# Reading an antibody interface one side chain at a time

A leucine sits in a surface loop of the target, a large hydrophobic side chain among small alanines and glycines. The target is an RlpA-like double-psi beta-barrel domain-containing protein from Agaricomycetes fungi, and the binder is an antibody Fv, the paired variable domains of a heavy and a light chain.

Target sequence: MHLLTTLISLSFAYGMTSASLVGDATFFNPALGACGQVNGDNDLIVALSLDQFGTGSNCGRSIVANFQGASVVATVVDKCVGCASSDIDLSPAAFSQLASTDLGRIHGVSWDFI

Starting design: VH: QVQLQESGPGLVKPSETLSLTCTVSGFSVTSASNHWVRQAPGKGLEWLGVILPSGYPLYNTPFTSRLTISVDTSKNQFSLKLSSVTAADTAVYYCARYTPSGDAHWGQGTLVTVSS VL: EIVLTQSPDFQSVTPKEKVTITCRASQSVRSVLHWYQQKPDQSPKLLIKHATTLVSGIPSRFSGSGSGTDFTLTINSLEAEDAATYYCQQSYRVPLTFGQGTKLEIK

Every structure and every effect on binding described here comes from computation rather than measurement. Residues are numbered sequentially along each chain, not by an antibody numbering scheme.

In the starting design, the second heavy-chain binding loop (CDR-H2) lies against that leucine, target Leu32. The third light-chain loop (CDR-L3) runs along target Gly36 to Val38. Each variant makes one substitution in the template, meaning the best design so far, and a substitution is carried forward only if it improves the prediction.

## 1. Heavy-chain Val50Leu

Heavy-chain Val50, in CDR-H2, just grazes target Leu32. The computed result for Val50Leu is much weaker binding to the target.

The variant has no reliable predicted pose, so its contacts cannot be read. Leucine is longer and branches farther from the backbone, and it may not fit the space that valine occupies.

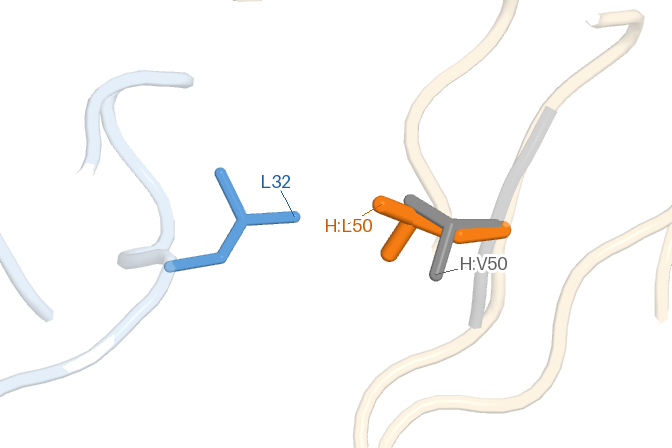
Heavy-chain Val50Leu laid onto the template's pose beside target Leu32, with the old side chain in gray, the new one in orange and the target in blue. Each close-up shows one of several predicted models, with close polar atoms joined by dashes; the text counts only contacts that most of the models share.

## 2. Heavy-chain Tyr56Met

Heavy-chain Tyr56, also in CDR-H2, rests against target Ala34 and Phe53. The model suggests that Tyr56Met leaves affinity far lower than before.

The antibody can no longer be placed on the target with confidence. A flexible methionine is probably a poor replacement for the broad, rigid face of an aromatic ring.

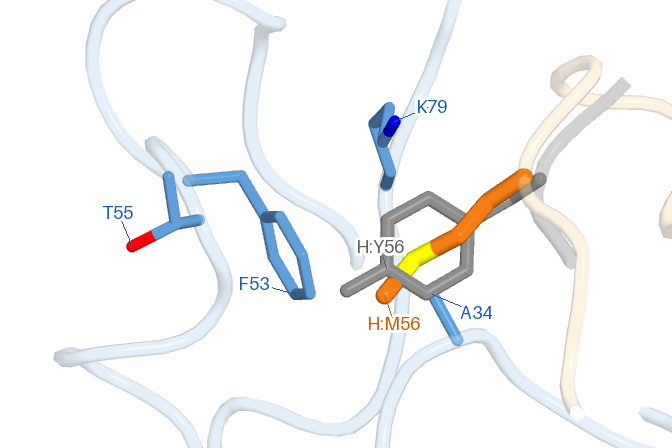
Heavy-chain Tyr56Met with target Ala34, Phe53, Thr55 and Lys79.

## 3. Light-chain Tyr92Met

In CDR-L3, light-chain Tyr92 packs against target Gln37, and its backbone hydrogen-bonds to the backbone of target Val38. According to the prediction, Tyr92Met makes the binder much worse at holding the target.

No dependable arrangement of the complex emerges. Methionine has the same backbone groups to offer, so the likely loss is the ring, which may help seat this loop.

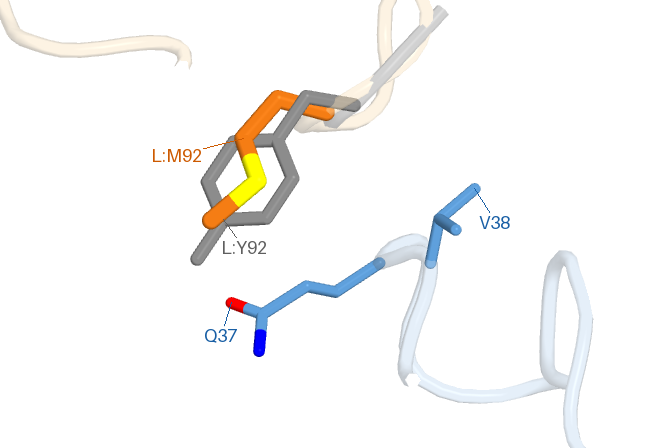
Light-chain Tyr92Met laid onto the template's pose, with target Gln37 and Val38.

## 4. Heavy-chain Ser33Asp

Heavy-chain Ser33, in CDR-H1, makes no consistent contact with the target. The complex with the Ser33Asp variant is predicted to hold together more tightly than the template's, and the substitution is carried forward.

The aspartate only brushes target Leu32, which does not explain the gain. Its carboxylate might instead help organize the surrounding antibody loops.

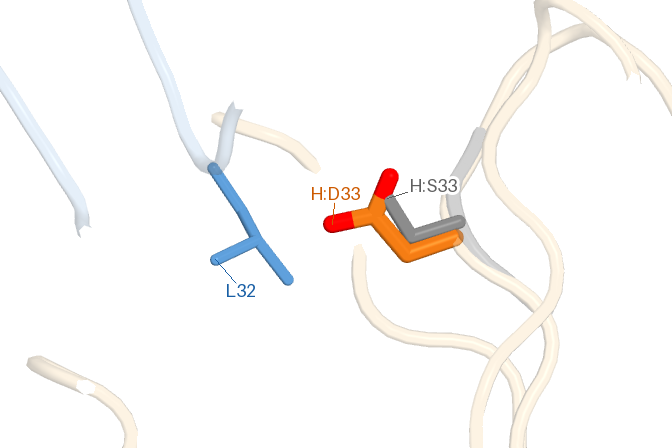
Heavy-chain Ser33Asp beside target Leu32.

## 5. Heavy-chain Asp33Ala

Heavy-chain Asp33, at the edge of target Leu32, is now trimmed to alanine. The Asp33Ala variant should, by the model's estimate, bind far less tightly than the template.

Its pose is too uncertain to interpret. So large an effect from so faint a contact suggests that the polar group has a structural job.

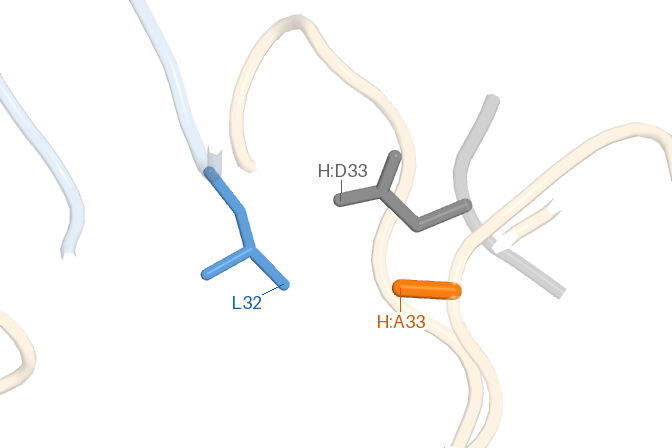
Heavy-chain Asp33Ala beside target Leu32.

## 6. Light-chain Tyr92Phe

In the current template, light-chain Tyr92 lies against target Gln37 and Val38 and keeps its backbone bond to the latter. With Tyr92Phe, which removes only the hydroxyl, predicted binding stays about level, and the template keeps tyrosine.

Phenylalanine retains the backbone bond and the packing on Gln37, though not the packing on Val38. Set beside the methionine result, this points to the ring as the useful part.

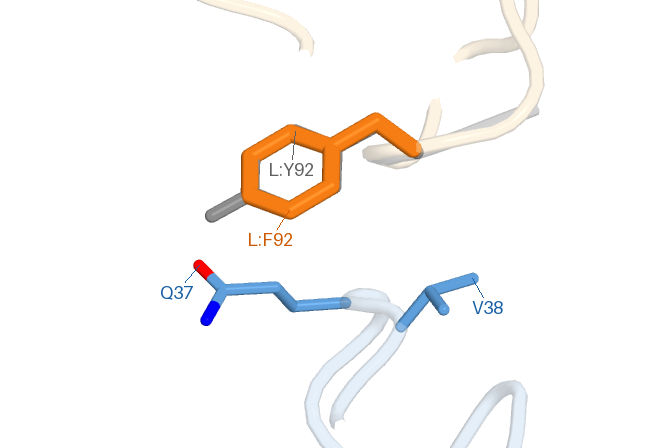
Light-chain Tyr92Phe with target Gln37 and Val38.

## 7. Heavy-chain Pro100Arg

Heavy-chain Pro100 sits in CDR-H3 without any lasting contact with the target. For Pro100Arg, the computation gives tighter binding, and arginine joins the template.

The arginine hydrogen-bonds to the backbone of target Asn29 and packs against target Ala31. Its length probably lets it reach a stretch of loop that proline cannot, and its hydrogen-bond donors suit exposed backbone carbonyls. Removing proline may also relax CDR-H3.

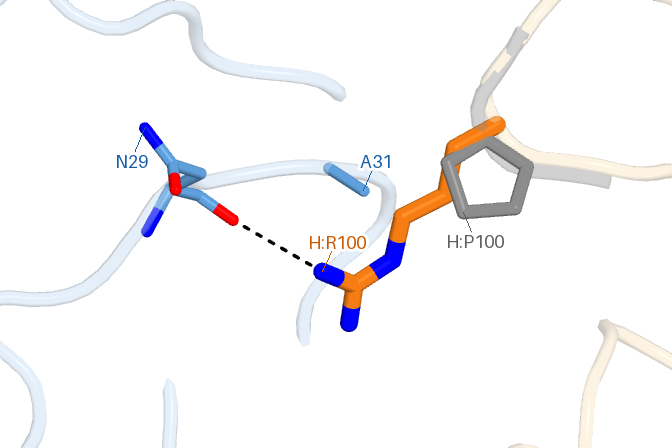
Heavy-chain Pro100Arg with target Asn29 and Ala31.

## 8. Light-chain Tyr92Ser

Light-chain Tyr92Ser takes away the whole ring that lies against target Gln37 and Val38. The model suggests that this leaves affinity lower than before.

Serine still makes the backbone hydrogen bond to Val38, but the packing is gone. The backbone bond alone appears to supply only part of what this position contributes.

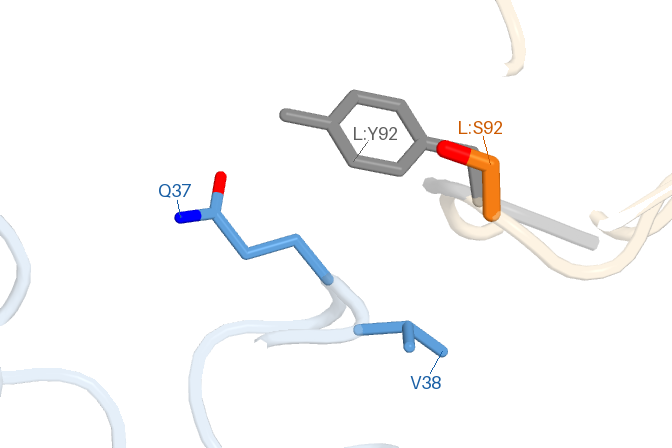
Light-chain Tyr92Ser with target Gln37 and Val38.

## 9. Light-chain Ser91Thr

Light-chain Ser91 has only a glancing contact with target Val38. According to the prediction, Ser91Thr makes the binder neither clearly better nor clearly worse at holding the target, so serine stays.

Threonine meets Val38 just as lightly. Its extra methyl group seems to be accommodated without finding anything useful to do.

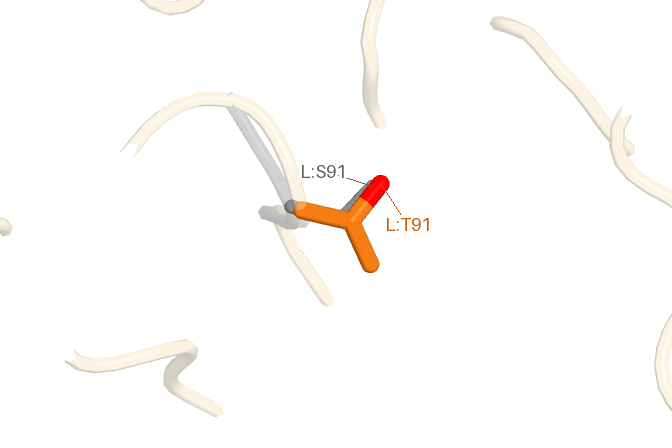
Light-chain Ser91Thr, with no target residue close enough to be drawn.

## 10. Light-chain Arg93Ser

Light-chain Arg93 forms a hydrogen bond with target Gln37. The modelled complex with the Arg93Ser variant is less tightly bound than the template's.

Serine loses that bond and only skims target Gly36 and Gln37. Light-chain Tyr92 picks up a hydrogen bond to Gln37, apparently without making up the difference. Serine may simply be too short for this position.

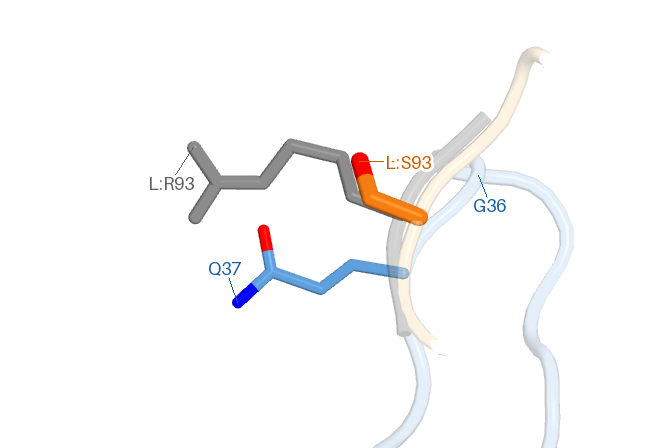
Light-chain Arg93Ser with target Gly36 and Gln37.

## 11. Light-chain Val94Leu

Light-chain Val94 sits against target Gly36, and their backbones share a hydrogen bond. The Val94Leu variant is expected to bind about as well as the template and is not carried forward.

Leucine keeps both interactions and also reaches target Leu32, against which heavy-chain Asp33 now packs as well. Meanwhile, heavy-chain Leu52 loses its packing on target Gly33, and heavy-chain Tyr56 its packing on target Phe53. The gains and losses plausibly cancel.

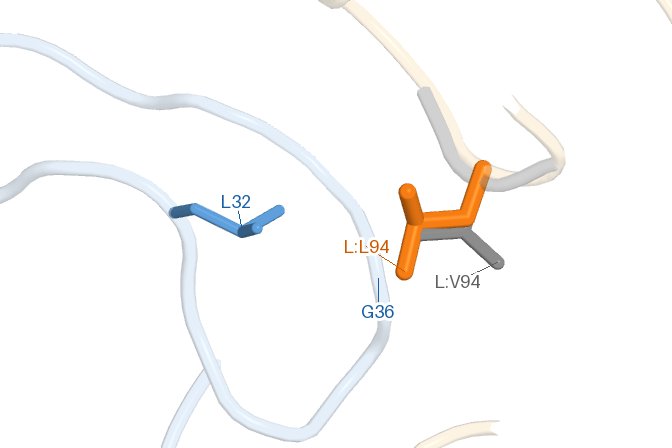
Light-chain Val94Leu with target Leu32 and Gly36.

## 12. Heavy-chain Ser54Thr

Heavy-chain Ser54, in CDR-H2, is just within reach of target Lys79 and Val81. With Ser54Thr, predicted binding stays roughly put, and the template is unchanged.

Threonine packs against Val81, while heavy-chain Leu52 no longer does so against target Ala34. A little more hydrophobic contact here seems to bring no net benefit.

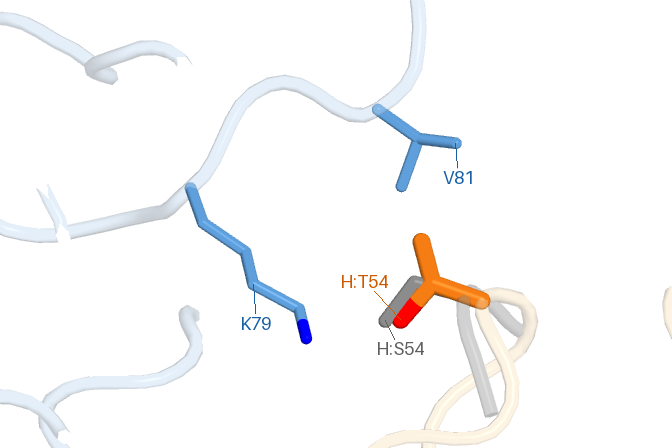
Heavy-chain Ser54Thr with target Lys79 and Val81.

## 13. Heavy-chain Ser54Asp

The same heavy-chain serine, lightly touching target Lys79 and Val81, now becomes aspartate. The computed outcome for Ser54Asp is tighter binding, and this variant becomes the template.

Aspartate packs against Val81, while heavy-chain Leu52 gives up its packing on target Gly33 and Ala34, and heavy-chain Tyr56 on target Phe53. Threonine also reaches Val81 without a gain, so charge is the likelier explanation. The carboxylate may be attracted to nearby Lys79, although no salt bridge appears in the model.

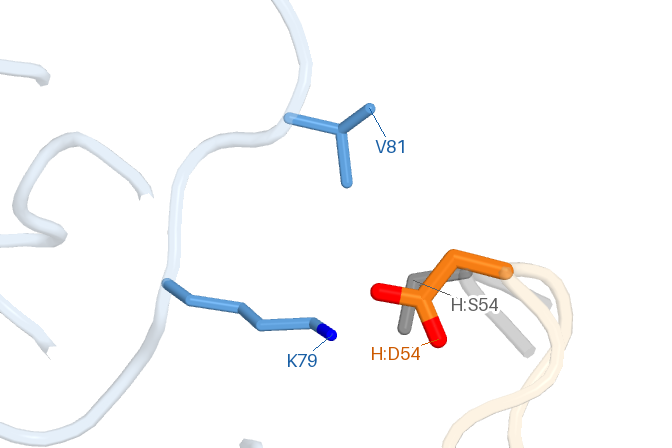
Heavy-chain Ser54Asp with target Lys79 and Val81.

## 14. Heavy-chain Asp33Leu

Heavy-chain Asp33 still only brushes target Leu32, and Asp33Leu puts a hydrophobic side chain of similar shape in its place. The model suggests that affinity ends up far lower than before.

The new leucine does pack against Leu32, but heavy-chain Arg100 loses its packing on target Ala31. Aspartate has now outranked serine, alanine and leucine here. That fits a role for the carboxylate in supporting neighbouring loops, which added hydrophobic contact cannot replace.

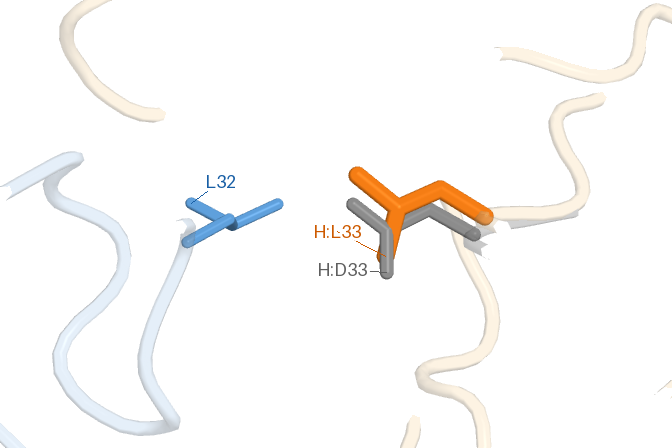
Heavy-chain Asp33Leu beside target Leu32.

## 15. Light-chain Tyr92Phe

Light-chain Tyr92Phe returns on a template that has since acquired heavy-chain Arg100 and Asp54, with the tyrosine still lying against target Gln37 and Val38. According to the prediction, the binder is about as good at holding the target as before, and tyrosine is retained.

Phenylalanine again keeps the Gln37 packing and the backbone bond to Val38, while dropping the Val38 packing. The hydroxyl looks dispensable in both settings.

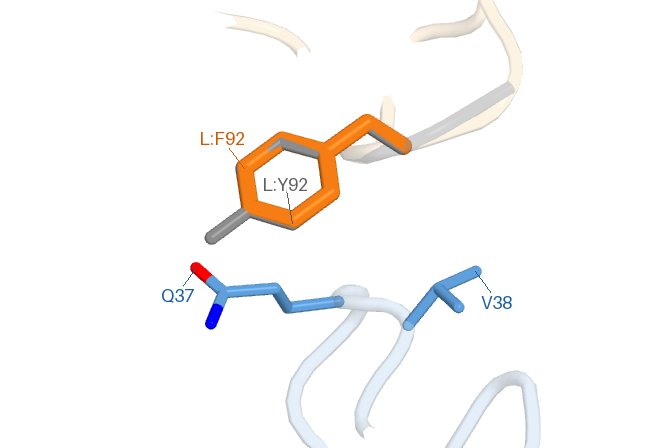
Light-chain Tyr92Phe with target Gln37 and Val38.

## 16. Light-chain Arg93Gln

Light-chain Arg93, hydrogen-bonded to target Gln37, is exchanged for a neutral but still fairly long side chain. The complex with the Arg93Gln variant is predicted to be about as tight as the template's, so arginine remains.

Glutamine makes only faint contact with target Gly36 and Gln37, much as serine does. Both lose the hydrogen bond, so the contacts do not explain why only serine is penalized. Side-chain length may matter more than that bond or the charge.

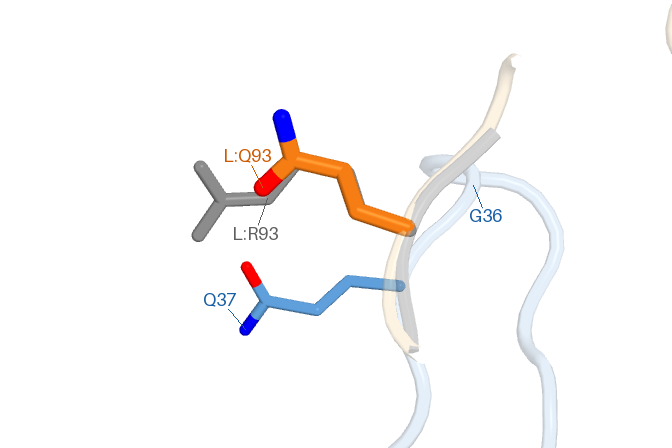
Light-chain Arg93Gln with target Gly36 and Gln37.

## 17. Light-chain Arg30Ala

Light-chain Arg30, in CDR-L1, forms a salt bridge with target Asp43. The Arg30Ala variant is expected to bind less tightly than the template.

Alanine has no persistent contact with the target. Heavy-chain Tyr56 regains its packing on target Phe53, but that apparently does not compensate for the missing charge pair.

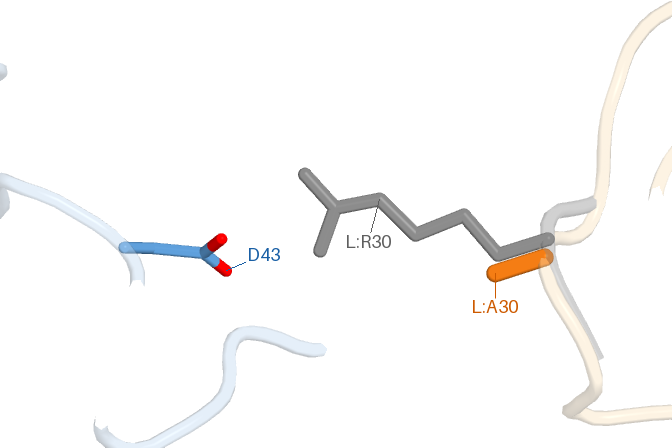
Light-chain Arg30Ala with target Asp43.

## What the predictions favor

The best design overall carries three heavy-chain substitutions, Ser33Asp, Ser54Asp and Pro100Arg. Its predicted binding is far better than the starting design's, and its interface is modelled with confidence.

Final design: VH: QVQLQESGPGLVKPSETLSLTCTVSGFSVTSADNHWVRQAPGKGLEWLGVILPDGYPLYNTPFTSRLTISVDTSKNQFSLKLSSVTAADTAVYYCARYTRSGDAHWGQGTLVTVSS VL: EIVLTQSPDFQSVTPKEKVTITCRASQSVRSVLHWYQQKPDQSPKLLIKHATTLVSGIPSRFSGSGSGTDFTLTINSLEAEDAATYYCQQSYRVPLTFGQGTKLEIK

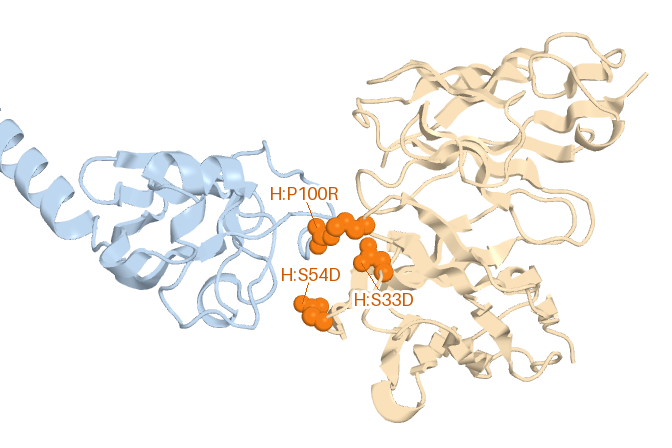
The whole final complex, with the target in pale blue, the binder in pale orange and the side chains that differ from the start as orange spheres.

This site is mostly loop, and the predictions favor a binder that pairs with its exposed backbone. Light-chain positions 92 and 94 make backbone hydrogen bonds to target Val38 and Gly36. Position 92 does best with an aromatic ring, either tyrosine or phenylalanine, while 94 accepts valine or leucine. Between them, position 93 favors a long polar residue such as arginine or glutamine. Light-chain Arg30 adds a positive partner for target Asp43.

On the heavy chain, Leu52 covers target Leu32, and the ring of Tyr56 lies against target Ala34 and Lys79. The predictions favor arginine at heavy-chain position 100 to reach the backbone of target Asn29, aspartate at 54 near target Lys79 and Val81, and aspartate at 33 despite its slight direct contact.

They argue against replacing either interface tyrosine with methionine, or shrinking light-chain positions 30, 92 and 93 to small residues. They also argue against alanine at heavy-chain position 33 and leucine at heavy-chain 33 or 50, however inviting the target's nearby leucine makes a hydrophobic side chain look.